Engineer: The target is GDSL esterase/lipase CPRD49 from Arabidopsis thaliana: AILSEVYARKADIILRGYYGWNSSRALEVVDQVFPKDAAVQPSLVIVYFGGNDSMAPHSSGLGPHVPLTEYVDNMKKIALHLQSLSDFTRIIFLSSPPVDEAKVRQNQSPYLSEVIRTNDLCKTYSDACVELCQELGLEVVDLFSTFQKADDWKTVCFTDGIHLSAQGSKIVAGEILRVVKEAEWHPSLHWKSMPTEFADDSPYDLVSADGKQTVNSSEWTYFWEEQWD

The starting design is a 73-residue minibinder: GITTRTFSMTAEGFDFDVELDRWEGLKSWDADVEIRDREDDSGDSFHLYYMFSAPDDLSDIKRKLRILAKSMR

Structure prediction before any mutation:
């Protein structure tokens, strides 16, 4: 929502986040979501997978985990597909953010105790995403590092230890806009003015399943929150 | 379109109601698994969403759900 307001009437931005998906599902459908023969191709694609992939595997084989080498292969194939869409399609990857492990443990279902999130795993997948983007010459936002720059990031940037707060969403949007500005793409995707709600004092209310989730961050969290009620 | 298959099963005191959807052009199935713990007096259920690779045989899915059920105990 924040990016939609910033880019109103300036450029086509397609935000692709899918409920409960991992990189394997994303790869399976990428041709249908982004057909190479579409009459109109996107100007900017933001790719955000890895948070579910990096969860620990469940002994049943069920769940969202994707082994690291497979995750990298999947993300590479997705990147190559998106690069093929048009000469004007730009791509930004977002790496896996950190989690508040203590709060995740407090909220964990007793039925799903094996499917855990740890910052060791989040870092491993984030580093792999960043390294892949460097190898392919793609822009990437290292969310794992970015969020941890603030001492109080766990309470400020996350709601339940996993999903972004309004402030967390502002940080992501700001990083995306920074990448767009610094990329020097032609034609430029940078706009000449920024809404005042992008300022530090522009609050976004948190809106959960019970109405606490932020209005402007809902596009970023749709798929992660609905998995685990 | 969408092809849908459903089944129910019980394992380790859990009831499973499973809906499998396969979208046109895809090989994998999206699963919506509704789970109720028979030992939970509230009668509440919860859902688990995940994908199965193109199984024509439900026996593998049921095997994995039995493993899940045991782990949830």
């Amino acid at each position: 929502a924040i990016l939609s307001e910033v880019y109103a009437r300036k450029a086509d931005i397609i935000l692709r986040g899918y409920y409960g998906w991992n990189s394997s599902r994303a790869l399976e459908v990428v041709d249908q979501v982004f057909p190479k023969d579409a009459a109109v191709q996107p100007s900017l694609v933001i790719v955000y997978f890895g948070g579910n992939d990096s969860m620990a595997p469940h002994s049943s084989g069920l769940g969202p985990h994707v082994p690291l080498t497979e995750y990298v292969d999947n993300m590479k194939k997705i990147a190559l597909h998106l690069q093929s869409l048009s000469d004007f399609t730009r791509i930004i990857f977002l790496s896996s953010p950190p989690v508040d492990e203590a709060k995740v443990r407090q909220n964990q279902s007793p039925y799903l105790s094996e499917v855990i999130r740890t910052n060791d795993l989040c870092k491993t997948y984030s580093d792999a995403c960043v390294e892949l983007c460097q190898e392919l010459g793609l822009e990437v936002v290292d969310l794992f590092s970015t969020f941890q720059k603030a001492d109080d990031w766990k309470t400020v940037c996350f709601t339940d230890g996993i999903h972004l707060s309004a402030q967390g969403s502002k940080i992501v949007a700001g990083e995306i806009l920074r990448v767009v500005k610094e990329a020097e793409w032609h034609p430029s995707l940078h706009w000449k003015s920024m809404p005042t709600e992008f300022a530090d004092d522009s609050p976004y209310d948190l809106v959960s399943a019970d109405g606490k989730q932020t209005v402007n961050s809902s596009e970023w969290t749709y798929f992660w929150e609905e998995q685990w009620d | 379109g969408i092809t849908t298959r459903t089944f129910s099963m019980t394992a380790e005191g859990f009831d499973f109601d499973v809906e499998l959807d396969r979208w046109e052009g895809l090989k994998s199935w999206d699963a919506d698994v509704e789970i109720r713990d028979r030992e939970d007096d509230s009668g509440d259920s919860f859902h688990l969403y995940y994908m199965f690779s193109a199984p024509d045989d439900l026996s593998d899915i049921k095997r994995k759900l039995r493993i899940l059920a045991k782990s949830m105990r």

Analyst: All structures and binding effects here are computed predictions, not measurements.

Engineer: The first round makes binder changes F52Q and K64Y, where both old residues rest against target L62. What would you expect for binding strength?

Analyst: Probably weaker binding, so the start remains the running best. The variant cannot be placed reliably on the target. Polar glutamine may suit leucine poorly, but either change could be responsible.

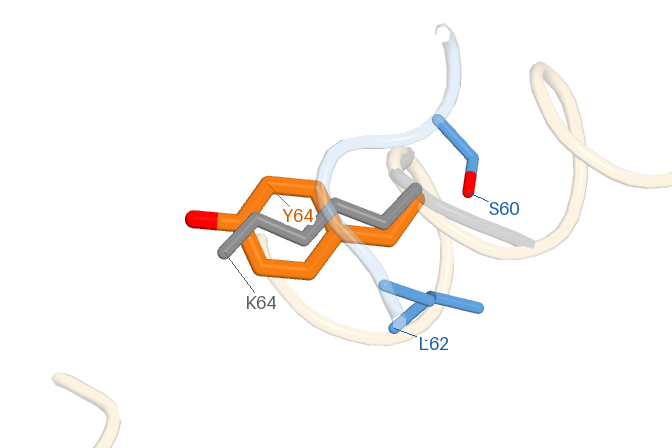
K64Y near target S60 and L62, with the old binder overlaid on the new pose, the old side chain gray, the new one orange and target residues blue. The close-ups each come from a single predicted structure, whose polar contacts are dashed; a bond that most other predictions lack is treated as absent in the text.

Engineer: F14W and Y50G replace strand residues touching target Y111 and L62, respectively. Does this variant bind more tightly than the running best?

Analyst: It is predicted to bind about as tightly, and is not kept. W14 still meets target Y111, while G50 only grazes the target. The binder shifts, gaining hydrogen bonds to target W21 and R25 that may offset those lost to E28 and Y111.

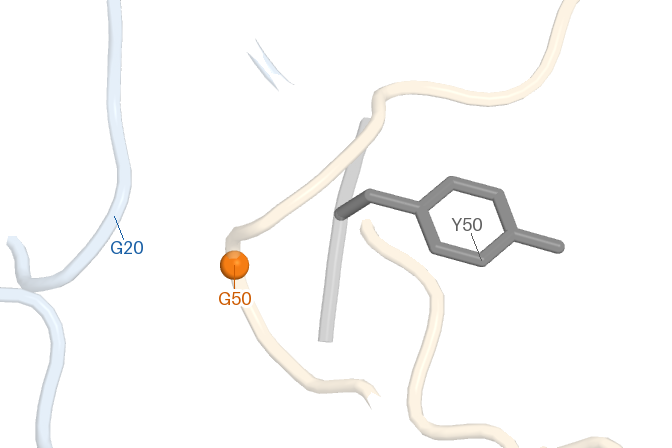
Y50G near target G20, with the old binder overlaid on the new pose.

Engineer: Rate F46I with S71T for affinity. Strand residue F46 lies against target Y111, and helix residue S71 hydrogen-bonds to target H58.

Analyst: Strongly negative, most likely, so both are dropped. No dependable binding arrangement emerges. Both replacements branch close to the backbone, which might spoil the fit at either site.

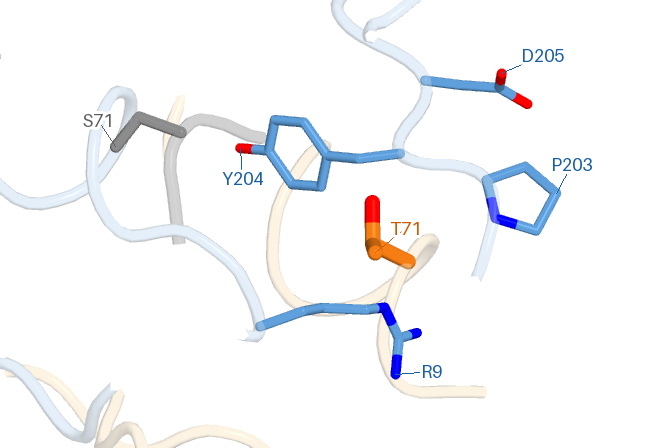
S71T near target R9, P203, Y204 and D205, with the old binder overlaid on the new pose.

Engineer: Is binding worse or better with Y50F, at the tyrosine touching target L62?

Analyst: Better in the prediction, making this the running best. F50 keeps that contact. Shedding the hydroxyl may suit the nonpolar leucine in this particular design, though the contacts show no clear cause.

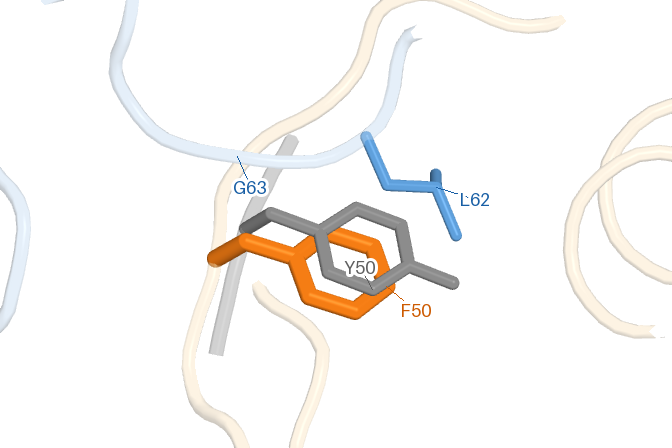
Y50F beside target L62 and G63.

Engineer: Binder F46 and helix residue M72 both touch target Y111. What should F46Y with M72L do to binding?

Analyst: Probably weaken it greatly, so neither stays. The binder's placement becomes uncertain. An added hydroxyl or a shorter, branched side chain could disturb the packing around Y111.

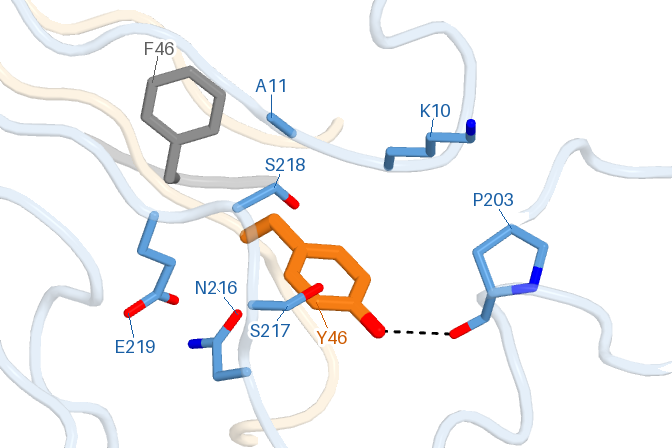
F46Y near target K10, A11, P203, N216, S217, S218 and E219, with the old binder overlaid on the new pose.

Engineer: Binder F14 meets target Y111, and strand residue M51 meets target W21 and R25. Does F14V with M51L bind more tightly?

Analyst: No, far less tightly by prediction, and the pair is discarded. V14 has no lasting contact, L51 keeps only R25, and binder D37 loses its hydrogen bond to Y111. Shorter side chains may leave gaps that new contacts elsewhere cannot make up for.

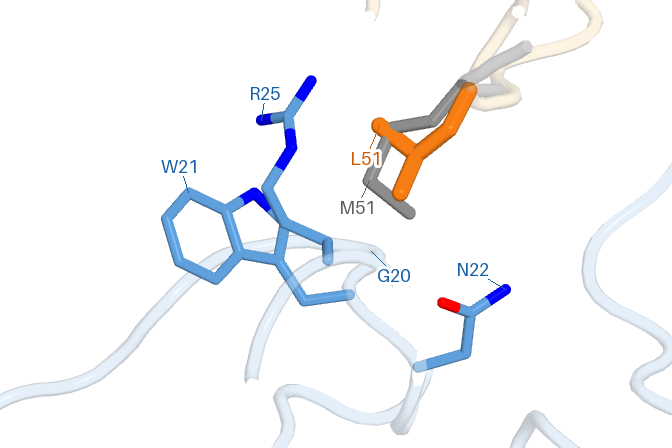
M51L beside target G20, W21, N22 and R25.

Engineer: How do you rate M51F with F52L for affinity? M51 touches target W21 and R25, while F52 now has no consistent partner.

Analyst: Slightly positive, most likely, and both enter the running best. F51 covers target G20, W21 and R25, and L52 brushes target L62. A flat ring may fit well against tryptophan and arginine, but the two changes share the credit.

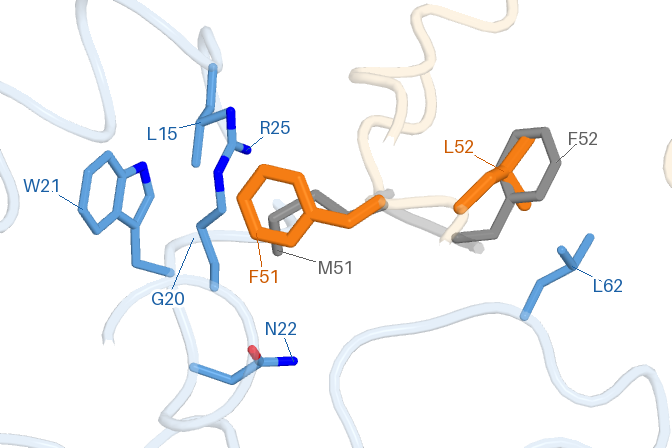
M51F and F52L with target L15, G20, W21, N22, R25 and L62.

Engineer: Is binding worse or better with I2T and F50Y? I2, on the first strand, makes no regular contact, and F50 touches target L62.

Analyst: Slightly worse, as modelled, so the running best stands. T2 stays unengaged, Y50 reaches target L62, G63 and W228, and binder W23 and L48 gain contacts. These gains do not explain the decline.

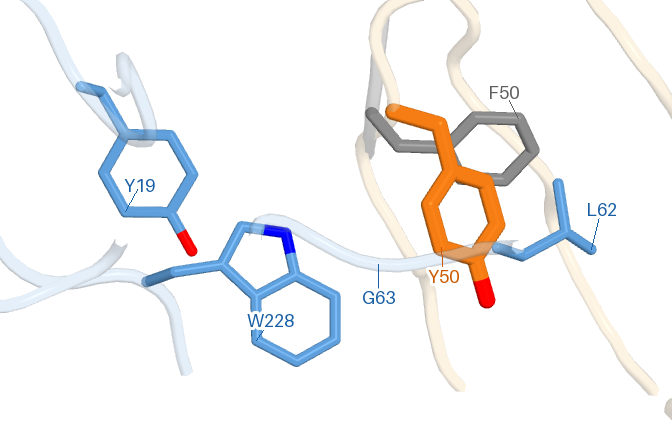
F50Y beside target Y19, L62, G63 and W228.

Engineer: What would you expect from F50Y alone, at that same contact with target L62?

Analyst: Probably much weaker binding, so F50 stays. Y50 again reaches target L62, G63 and W228, but binder D37 loses its hydrogen bond to target Y111. That loss is a doubtful explanation, since the second round tolerates it.

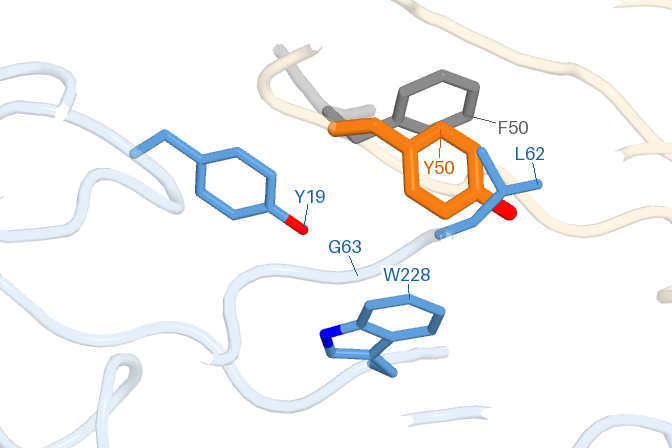
F50Y with target Y19, L62, G63 and W228.

Engineer: K70R changes a helix residue with no stable target contact. Does it bind more tightly than the running best?

Analyst: No, predicted binding is about the same, and it is not adopted. R70 also finds no partner, although binder F50 adds target G63. Exchanging positive side chains outside the interface plausibly matters little.

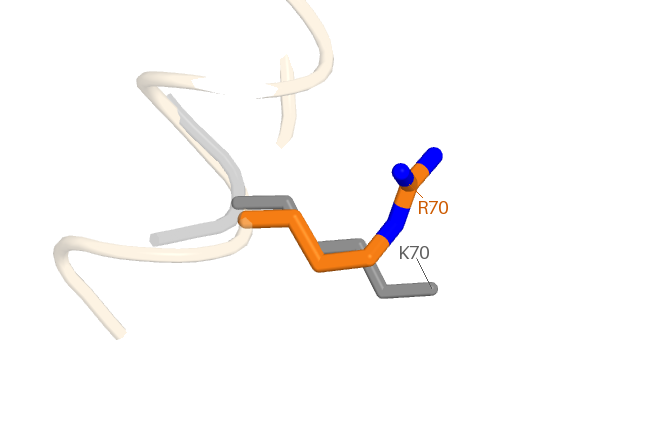
K70R, with no target residue close enough to draw.

Engineer: Rate M72W for affinity, given that the methionine leans on target Y111.

Analyst: Null, most likely, so M72 remains. W72 lies against Y111 and hydrogen-bonds to its backbone. The binder shifts and gains a salt bridge to target K212, but loses its F14 packing and D37 hydrogen bond with Y111, and its L48 contact with target L112. Gains and losses may cancel.

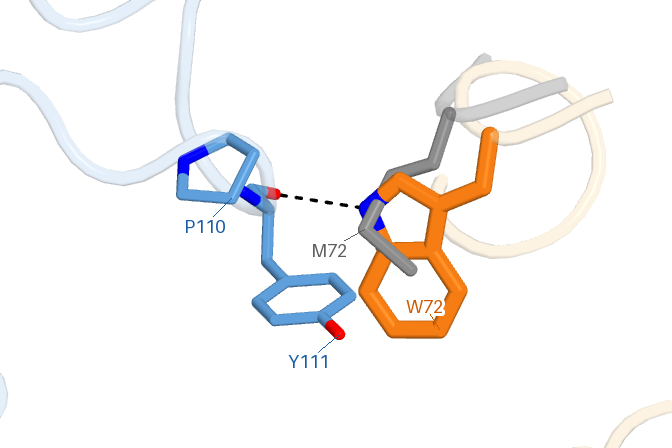
M72W beside target P110 and Y111.

Engineer: Is binding worse or better with F50Y and K70R together? F50 contacts target L62, and K70 has no regular partner.

Analyst: Predicted to be far worse, and both are left behind. There is no trustworthy pose to interpret. The single changes point toward F50Y as the cause.

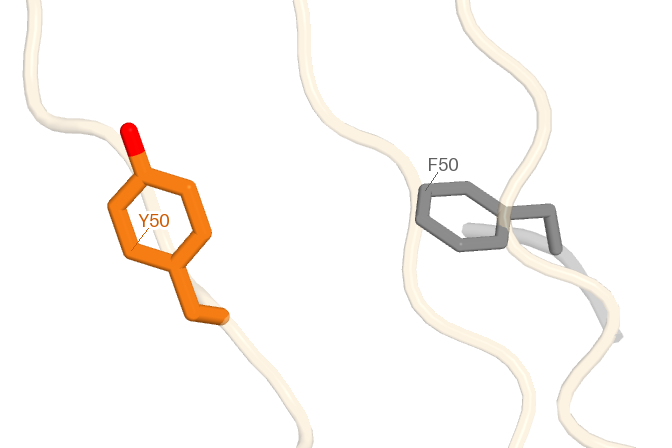
F50Y, with the old binder overlaid on the new pose and no target residue close enough to draw.

Engineer: What should D15T with F50Y do to binding? Strand residue D15 has no persistent contact, and F50 sits against target L62.

Analyst: Probably strengthen it, and the pair joins the running best. T15 remains unengaged, while Y50 meets target L62, G63 and W228. Since F50Y alone fares badly, D15T appears to make the difference, though the contacts do not show why. Threonine favors strands and might steady neighboring binder F14, or removing a negative charge might help.

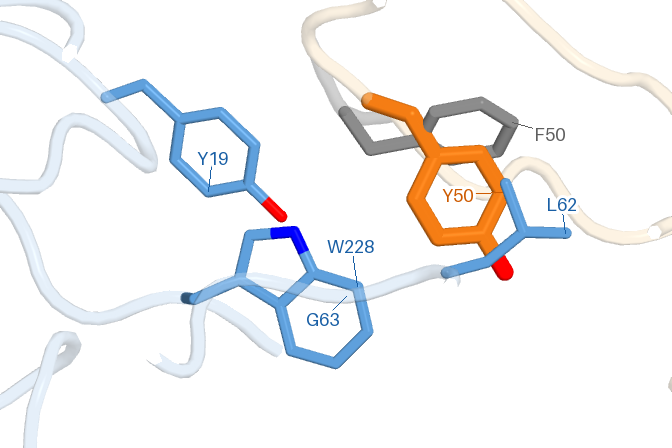
F50Y among target Y19, L62, G63 and W228.

Engineer: Binder F14 touches target Y111, and loop residue S28 hydrogen-bonds to target E28 through backbone and side chain. Does F14Y with S28K bind more tightly?

Analyst: No, it is expected to bind far less tightly, so neither is retained. The pose is uncertain. Lysine could attract glutamate yet be too long to replace serine's hydrogen bond, or the new hydroxyl at binder position 14 could interfere.

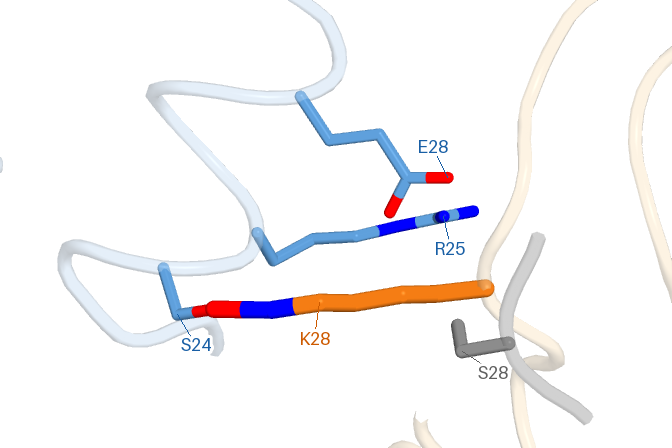
S28K near target S24, R25 and E28.

Engineer: Rate Y50W for affinity. The tyrosine contacts target L62, G63 and W228.

Analyst: Strongly negative, most likely, so Y50 stays. No convincing placement is found, perhaps because the double ring is too bulky here.

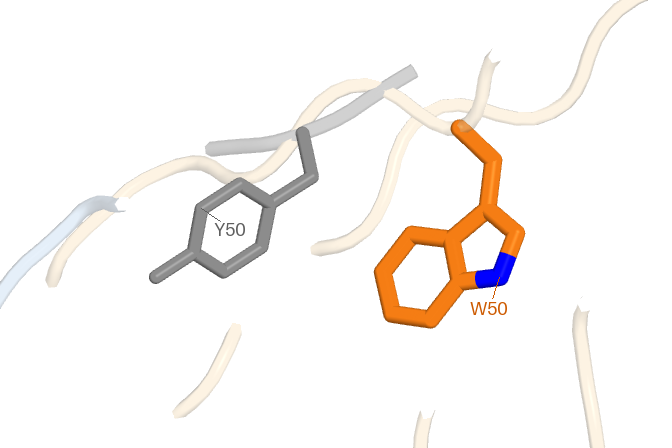
Y50W, with the old binder overlaid on the new pose and no target residue close enough to draw.

Engineer: Is binding worse or better with S28T and I67L? S28 hydrogen-bonds to target E28, and helix residue I67 touches target S60.

Analyst: Much worse in the prediction, and both are dropped. The modelled arrangement is unreliable. Both changes are conservative, suggesting that at least one site is sensitive to side-chain shape.

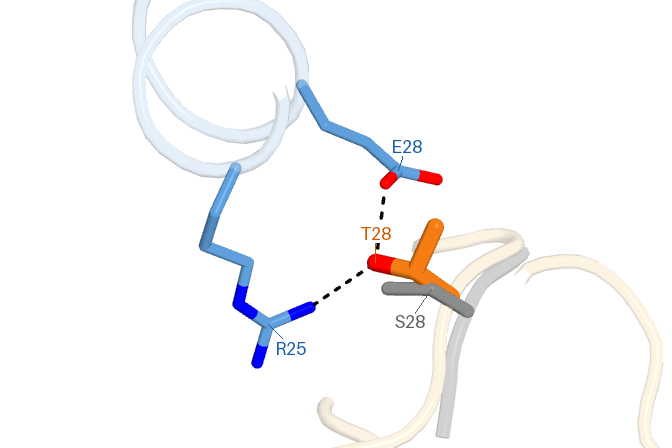
S28T near target R25 and E28.

Engineer: Which design is best overall?

Analyst: The one carrying D15T, M51F and F52L, with position 50 back at tyrosine: GITTRTFSMTAEGFTFDVELDRWEGLKSWDADVEIRDREDDSGDSFHLYYFLSAPDDLSDIKRKLRILAKSMR

It is predicted to bind far better than the start, with moderate confidence in its interface.

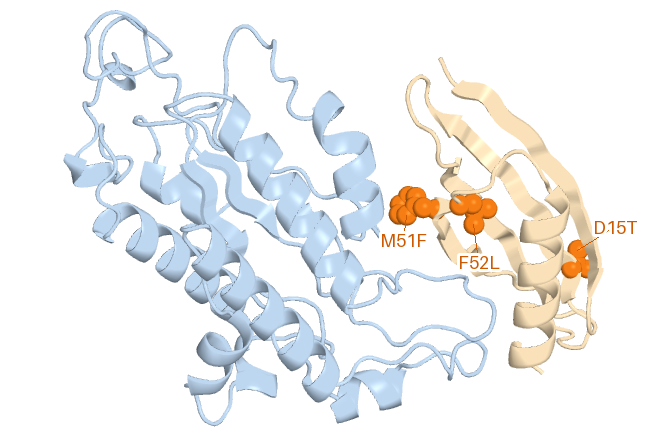
The whole final complex, with the target pale blue, the binder pale orange and side chains that differ from the start as orange spheres.

Engineer: What does this target want from a binder?

Analyst: The predictions favor nonpolar packing on its loops and polar contacts along its helix. Binder F14, F46 and M72 gather around target Y111, with binder D37 supplying a hydrogen bond and L48 covering target L112. On the binder's helix, K64 and L68 meet target L62, I67 meets target S60, and S71 hydrogen-bonds to target H58.

At the target's helix, they favor a small serine at binder position 28 for target E28, and acidic D30 for a salt bridge with target R25. Binder L26 covers target E28 and V29. An aromatic stretch completes the interface: binder Y49 on target Y19, Y50 on target L62, G63 and W228, and F51 on target G20, W21 and R25.

Position 50 depends on context: phenylalanine is favored over tyrosine except alongside D15T, and tryptophan is best avoided. The predictions also discourage most paired changes involving binder positions 14, 28 or 46, even conservative ones, although individual blame is unresolved. Extra contacts alone do not ensure better predicted binding.